A phenylalanine on a surface loop is the most distinctive residue of this site. It belongs to our target, a hydrolase from Bacteroidales, and sits beside a proline, with helices and charged side chains nearby.

Here is the target: MKIAVDFDGTIVEHAYPAIGKEIPFAVATLKRLQEDRHKLILWSVREGELLEEAVQWCKERGLEFYAVNRDYPEEEAEKNNHFSRKLKADLFIDDRNIGGLPDWGSIYEMVTHKLTFEDIYSGQDDDYQTSRHGNHHRSHHKKGFFARFK

And here is our starting minibinder, 67 residues long: QSLFEIIEELFEELAETLIYLSPILEDIEDSDGASSSERSFLKILRSAIEDDYFAMLRRRREFRRRQ

A model of the two together, with the target as the first chain:
């Protein structure tokens, strides 16, 4: 798959224009997804030097993207007859997705085993028929496993 | 509480612990007080914790599937 991944609030905590602390297991998960042959696209509101800083921050940790703010490495906005600001990615990982950002372990399981938010947060409902998961954009504040122990 | 529920709770506690430890180790690695040998050891430890985290996720999934 092509996976578009945001930076601020997704790989690192929000601290723009500075780079925040890494969100636990973000880089490790993304590197494992690349080992599984997924193509990662960094999709960030950062521009210029701030974007280069984010790319370098990831590279220093062994994470290099297939493309940055574009559909493929060679894409040039001015040379593309059908330029669109929205990426042609199969999946978008962003803390601003309507469901929010799950922990990176849950993200890994969702991508690798094709699970939904319902599968991760409902617990005992993992054997649902997949037809019920088609357009599941739950913003429901359902508590996950961690919340059960509080 | 059933044995299944107890084991599920233990998996969740382990996951929380590993998530909690990761940023602490990163802070210690980045501190000015850590020696070169201490930084090297902490990187090895953090890498091991990462491997354990993903192994735990897989075992938890396998356990759930057997129920």
């Amino acid at each position: 798959m092509k996976i578009a991944v945001d930076f601020d609030g997704t790989i690192v905590e929000h601290a723009y224009p500075a780079i925040g602390k890494e969100i636990p297991f973000a880089v490790a998960t993304l590197k494992r997804l690349q080992e599984d042959r997924h193509k990662l696209i960094l999709w960030s509101v950062r521009e210029g030097e701030l974007l280069e800083e984010a790319v370098q921050w990831c590279k220093e940790r062994g994470l290099e993207f297939y493309a940055v703010n574009r559909d493929y490495p060679e894409e040039e906005a001015e040379k593309n007859n059908h330029f669109s600001r929205k990426l042609k990615a199969d999946l978008f990982i962003d803390d601003r997705n309507i469901g929010g950002l799950p922990d990176w372990g849950s993200i890994y399981e969702m991508v690798t085993h094709k699970l939904t938010f319902e599968d991760i947060y409902s617990g005992q409902d993992d054997d649902y028929q997949t037809s019920r998961h088609g357009n599941h954009h739950r913003s429901h504040h359902k508590k996950g496993f961690f919340a059960r122990f509080k | 509480q059933s044995l299944f529920e107890i084991i599920e709770e233990l998996f969740e506690e382990l996951a929380e612990t590993l998530i909690y430890l990761s940023p602490i180790l990163e802070d210690i690695e980045d501190s000015d007080g850590a020696s070169s040998s201490e930084r090297s050891f902490l990187k090895i430890l953090r890498s091991a914790i990462e491997d354990d985290y993903f192994a735990m996720l897989r075992r938890r999934r396998e356990f759930r599937r057997r129920q």

All the structures and changes in binding we discuss come from computation, not measurement.

The binder presents two helices. From the first, Ile19, Ser22 and Pro23 rest against the target's Pro24–Phe25 loop. From the second, Ile49, Glu50 and Tyr53 meet that same Phe25, while Phe54 and Leu57 lie against the target's helices. We compare each variant with the best design so far, which we call the reference.

## Glu9Leu/Asp27Leu/Phe54Tyr

We begin with three swaps. The binder's Glu9 has no steady contact, Asp27 forms a salt bridge with the target's Lys21, and Phe54 nestles among the target's Ala28, Thr29, Arg32 and Tyr108. Together the swaps are predicted to be strongly deleterious, and no reliable pose emerges. Losing the salt bridge or pushing a hydroxyl into a snug patch could each be responsible.

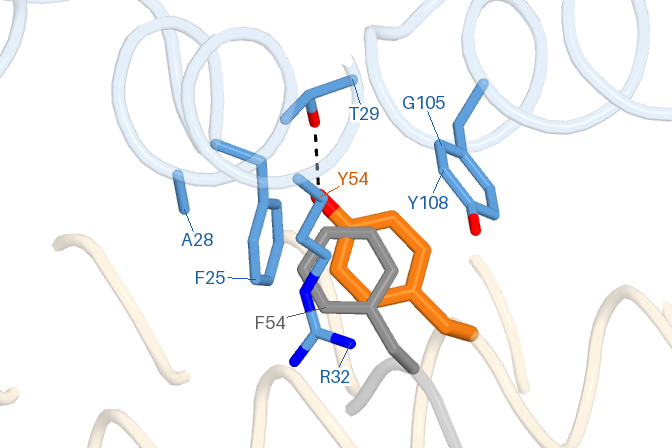
Phe54Tyr near the target's Ala28, Thr29, Arg32 and Tyr108, with the old side chain gray, the new one orange and target residues blue. The close-ups each come from a single predicted structure, whose polar contacts are dashed; the text goes by what most predictions agree on, which may be fewer bonds.

## Tyr53Lys

The binder's Tyr53 lies against the target's Phe25 and Gly105, hydrogen bonding to Asp103 and the Gly105 backbone. Lysine here is expected to hurt badly, and the binder cannot be placed with confidence. Because this swap stands alone, it tells us the position matters. A flexible, charged chain probably cannot replace a flat ring tipped with a hydroxyl.

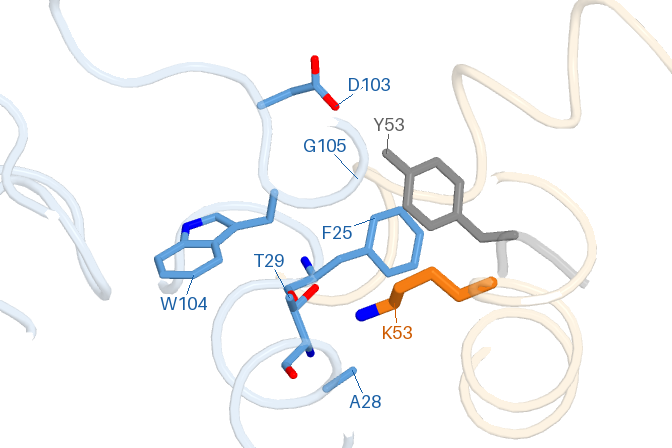
Tyr53Lys, laid onto the earlier pose, near the target's Phe25, Asp103 and Gly105.

## Glu12Asp

Our Glu12 only grazes the target's Phe145 and Phe146. Shortening it to aspartate is predicted to be neutral, so the reference stays. The pose shifts and Asp12 finds no steady partner, suggesting that the original touch contributes little.

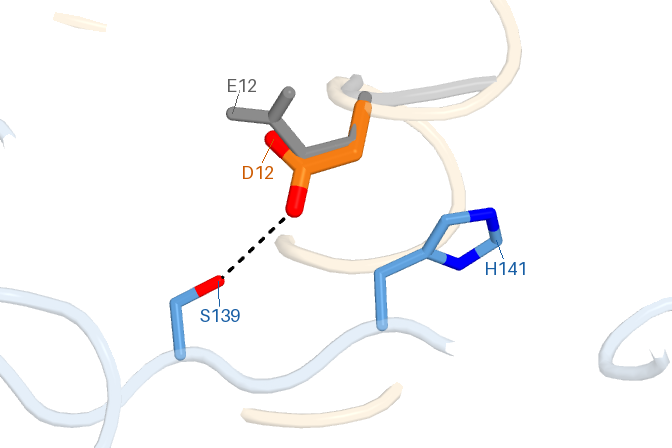
Glu12Asp near the target's Ser139 and His141, with the old binder laid onto the new pose.

## Glu12Met/Glu50Pro/Leu57Phe

Besides the peripheral Glu12, this variant changes the binder's Glu50, which leans on the target's Phe25 and Ala28, and Leu57, which covers the target's Gly105. It is predicted to bind far worse, with no dependable pose. Proline may disrupt the second helix, and phenylalanine may be too bulky over the glycine, but we cannot separate these effects.

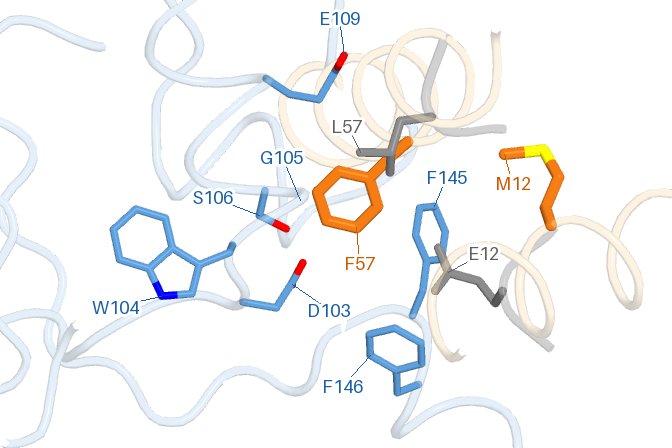
Glu12Met and Leu57Phe, laid onto the earlier pose, near the target's Gly105, Glu109, Phe145 and Phe146.

## Glu16Asp/Arg64Tyr

The binder's Glu16 has no steady partner, while Arg64 rests on the target's Phe145. Swapping both is computed to be unfavorable and leaves the pose uncertain. Such sparse contacts do not explain the loss, although aspartate is generally less comfortable in a helix than glutamate.

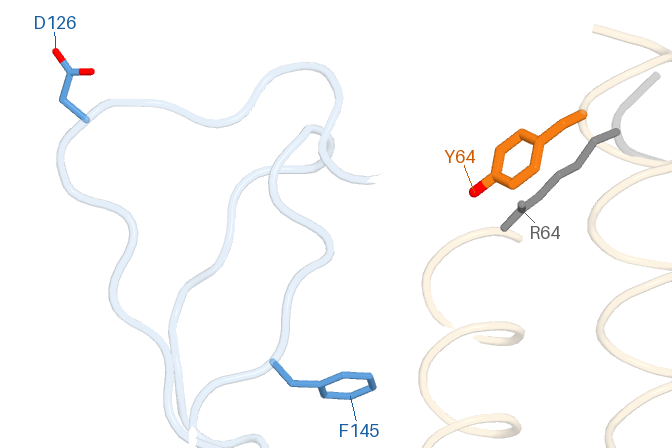
Arg64Tyr near the target's Asp126 and Phe145.

## Ile28Leu

Ile28, on the binder's first helix, makes no lasting contact with the target. Leucine in its place is predicted to be beneficial, and this variant becomes the reference. Leu28 also stays clear of the target, so contacts offer no explanation. Perhaps leucine, which lacks isoleucine's branch next to the backbone, suits the helix better.

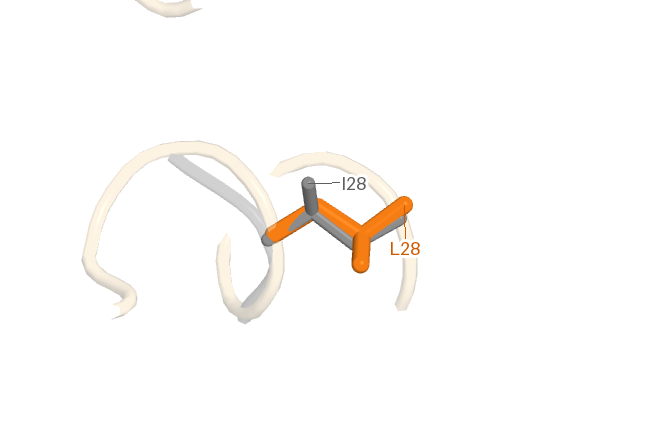
Ile28Leu, with the old binder laid onto the new pose and no target residue close enough to draw.

## Asp51Tyr

Our Asp51 forms a salt bridge with the target's Arg32. With tyrosine there, the design is predicted to bind worse, and we keep the reference. Tyr51 makes no steady contact, and the pose shifts. The binder's Arg60 picks up a salt bridge with the target's Glu109, but that apparently cannot make up for leaving Arg32 without its acidic partner.

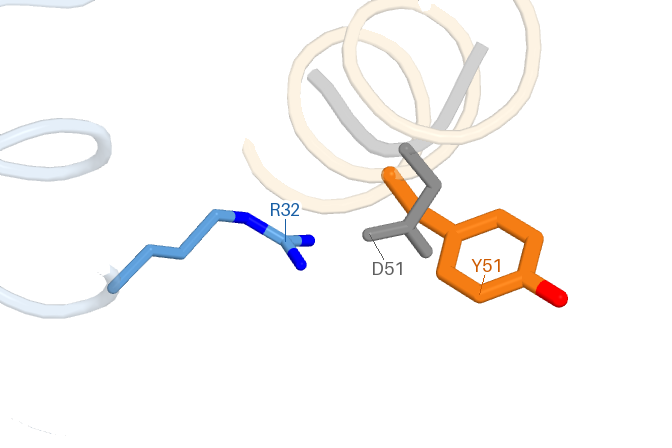
Asp51Tyr beside the target's Arg32.

## Ser22Tyr

The binder's small Ser22 touches the target's Phe25. Swapping it for tyrosine is expected to help, and we carry it forward. The new ring reaches both Pro24 and Phe25 on the target. Aromatic rings pack well against proline and phenylalanine, so fuller coverage of this nonpolar loop is the likely reason.

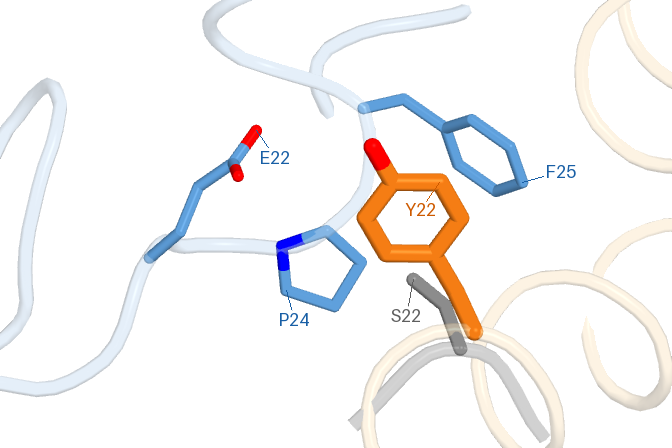
Ser22Tyr beside the target's Glu22, Pro24 and Phe25.

## Tyr22Glu/Pro23Arg/Arg61Tyr

In the reference, Tyr22 covers the target's Pro24 and Phe25, and Pro23 touches its Lys21 and Pro24. Our Arg61 forms a salt bridge with the target's Glu109 and both packs against and hydrogen bonds to His113. The combination is computed to be favorable, and all three swaps enter the reference.

In a shifted pose, our Glu22 still covers Pro24 and Phe25. Arg23 touches Pro24 and pairs with the target's Glu13, though it sits near the like-charged Lys21. Tyr61 lies against His113, and our Arg60 takes over the bridge to Glu109, while our Leu18 and Ile49 lose touch with Phe25. Removing a helical proline may help, but no single swap can claim the gain.

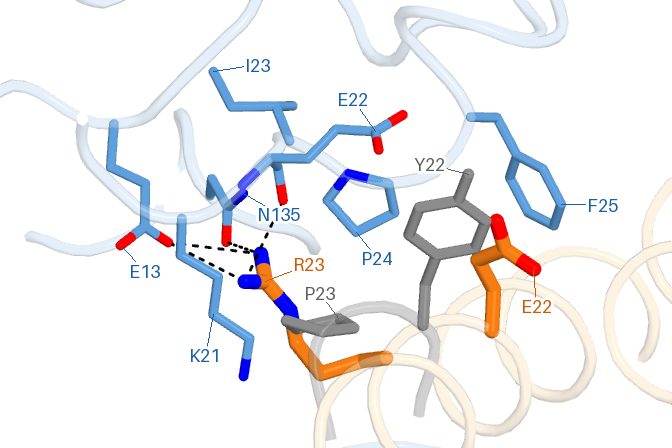
Pro23Arg and Tyr22Glu near the target's Glu13, Lys21, Pro24 and Phe25.

## Tyr53His/Arg60Leu

Our Tyr53 packs against the target's Phe25 and Gly105 and hydrogen bonds to the glycine's backbone, while Arg60 pairs with the target's Glu109. This double swap is predicted to be highly deleterious, and no trustworthy pose remains. Histidine may be too short to do the tyrosine's job, and leucine cannot form a salt bridge; either could matter.

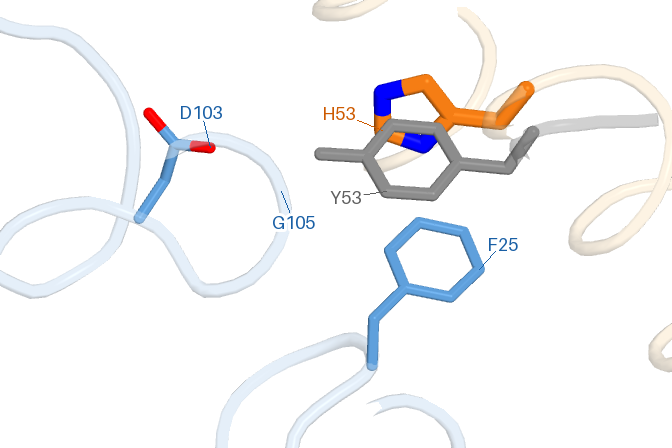
Tyr53His, laid onto the earlier pose, near the target's Phe25, Asp103 and Gly105.

## Arg23Ala

The binder's Arg23 pairs with the target's Glu13, touches Pro24 and sits close to Lys21. Trimming it to alanine is expected to make little difference, and arginine stays in the reference. Ala23 just brushes Lys21 and Pro24, and our Ile49 returns to the target's Phe25. The bridge to Glu13 therefore looks dispensable, perhaps because repulsion from Lys21 offsets it.

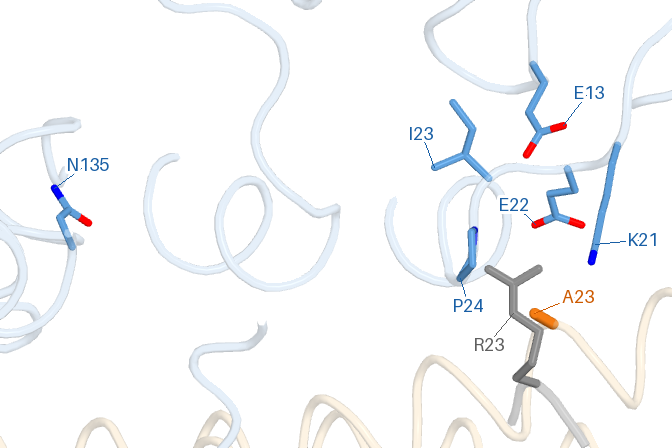
Arg23Ala near the target's Glu13, Lys21 and Pro24.

## Arg23Asp/Asp27Ser/Arg64Leu

Here the binder's Arg23 and Asp27 form salt bridges with the target's Glu13 and Lys21, respectively, and Arg64 skims its Glu109. Replacing all three is computed to be very unfavorable, without a credible pose. Aspartate at 23 might repel Glu13, and serine at 27 gives up the charge pairing with Lys21. Both variants that remove Asp27 fare poorly, though neither isolates it.

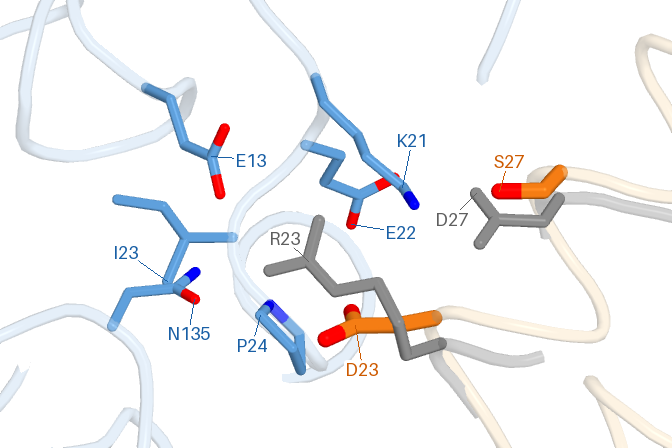
Arg23Asp and Asp27Ser, laid onto the earlier pose, near the target's Glu13, Lys21 and Pro24.

## Glu22Arg/Tyr53Phe/Phe54Gln

Our Glu22 rests on the target's Pro24 and Phe25, Tyr53 spans its Phe25 and Gly105, and Phe54 fills the patch around its Ala28 and Tyr108. This variant is predicted to bind much worse, and its placement is unresolved. Phenylalanine at 53 cannot hydrogen bond to the Gly105 backbone, and glutamine at 54 trades a nonpolar ring for an amide. Both are plausible costs, and Arg22 may contribute too.

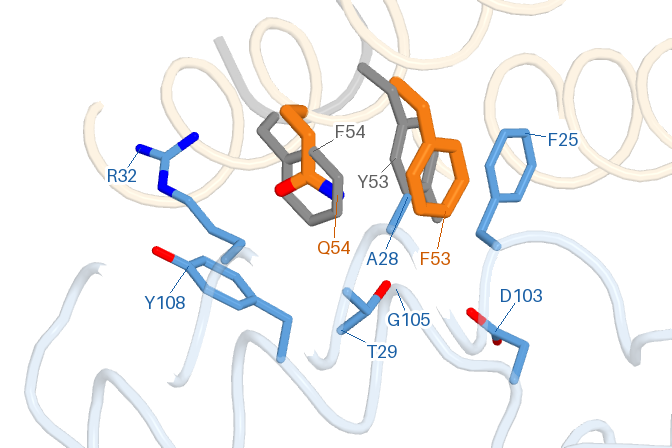
Phe54Gln and Tyr53Phe near the target's Phe25, Ala28, Arg32, Gly105 and Tyr108.

## Glu26Tyr/Glu50Met

The binder's Glu26 sits near a like charge, the target's Glu22, and our Glu50 leans on the target's Phe25 and Ala28. These two swaps are expected to hurt, so the reference stands. Yet Tyr26 packs against the target's Lys21 and Glu22 and hydrogen bonds to the latter's backbone, while Met50 keeps the old contacts. Our Ile19 and Ile49 even gain contacts with the target's Asp103 and Phe25, respectively. Nothing here accounts for the loss: a busier interface need not be a better one.

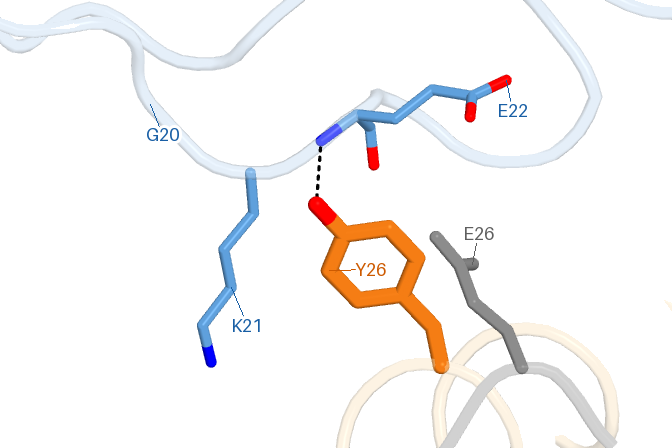
Glu26Tyr beside the target's Gly20, Lys21 and Glu22.

## Glu22Tyr/Glu29Leu

Our Glu22 lies on the target's Pro24 and Phe25, whereas our Glu29 has no steady contact. The paired swaps are predicted to be beneficial, giving us a new reference. Tyr22 covers both loop residues and also packs against and hydrogen bonds to the target's Glu22. Our Ile49 regains Phe25, and Leu29 stays off the target. Given Ser22Tyr, the ring is a plausible contributor, but this variant does not separate it from the leucine.

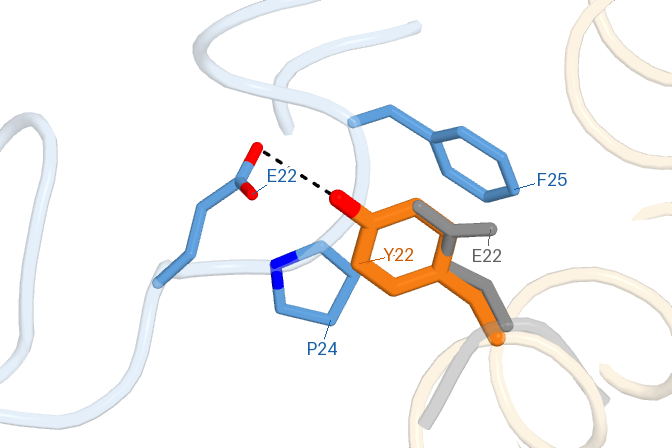
Glu22Tyr near the target's Glu22, Pro24 and Phe25, with the old binder laid onto the new pose.

## Phe4Tyr

Phe4, near the binder's amino terminus, has no stable contact with the target. Adding a hydroxyl is computed to be neutral, and we retain phenylalanine. Tyr4 finds no steady partner either, as we might expect outside the interface.

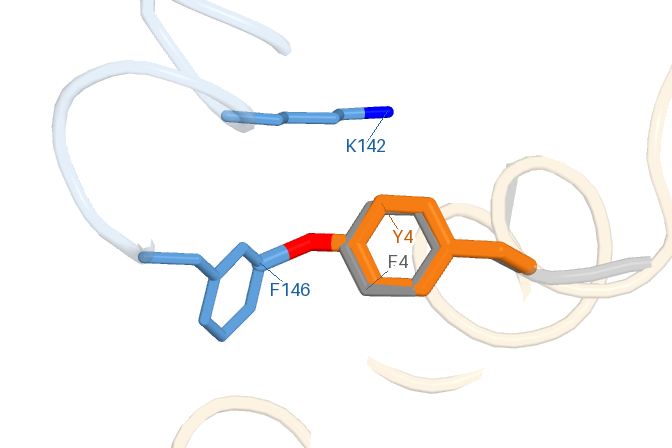
Phe4Tyr near the target's Lys142 and Phe146, with the old binder laid onto the new pose.

## Ser36Gly

Ser36, on the binder's second helix, makes no persistent contact with the target. With glycine, predicted binding is about the same, and the reference is unchanged. Gly36 remains out of contact. Our Tyr53 recovers its hydrogen bond to the target's Asp103 without an evident gain, suggesting that this bond is secondary.

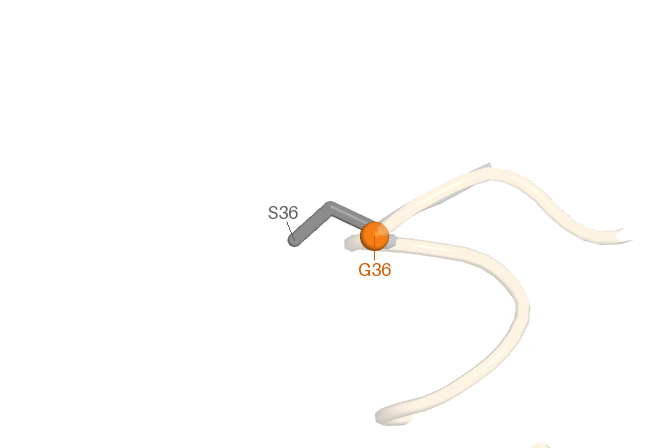
Ser36Gly, with the old binder laid onto the new pose and no target residue close enough to draw.

## What this target wants

The best design overall carries Ser22Tyr/Pro23Arg/Ile28Leu/Glu29Leu/Arg61Tyr. It is predicted to bind far better than the start, with a confidently modelled interface.

Its sequence is: QSLFEIIEELFEELAETLIYLYRILEDLLDSDGASSSERSFLKILRSAIEDDYFAMLRRRYEFRRRQ

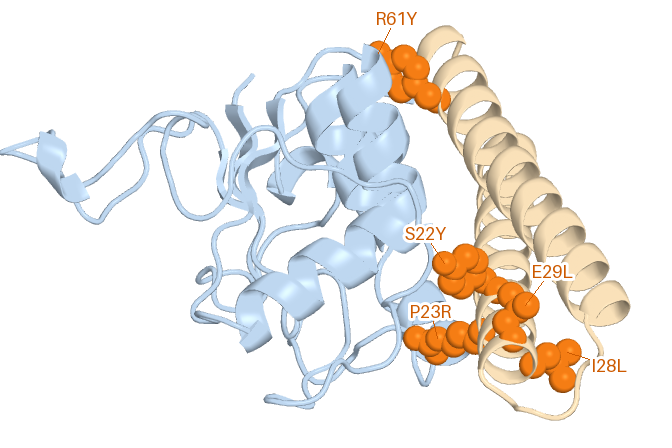
The final complex, with the target pale blue, the binder pale orange and the side chains that differ from the start as orange spheres.

The predictions favor a binder that surrounds the target's Pro24 and Phe25, using Ile19, Ile49, the stem of Glu50 and a tyrosine at 22. They favor keeping Tyr53, whose ring meets Phe25 and which hydrogen bonds to the target's Gly105 backbone. Beside it, our Phe54 fills the patch by the target's Ala28 and Tyr108, Leu57 covers Gly105, and Tyr61 meets His113, although these positions are only tested in combinations.

Around the rim, the models favor complementary charges, most clearly our Asp51 against the target's Arg32. The best design also pairs its Asp27, Arg60 and Glu16 with the target's Lys21, Glu109 and Arg138, respectively. Binder position 23 accepts arginine or alanine, and leucine is favored at 28, away from the interface.

The predictions argue against replacing Tyr53 with lysine or trading Asp51's charge for a ring. More tentatively, they warn against polar groups at 54, proline within the second helix, and giving up the acid at 27.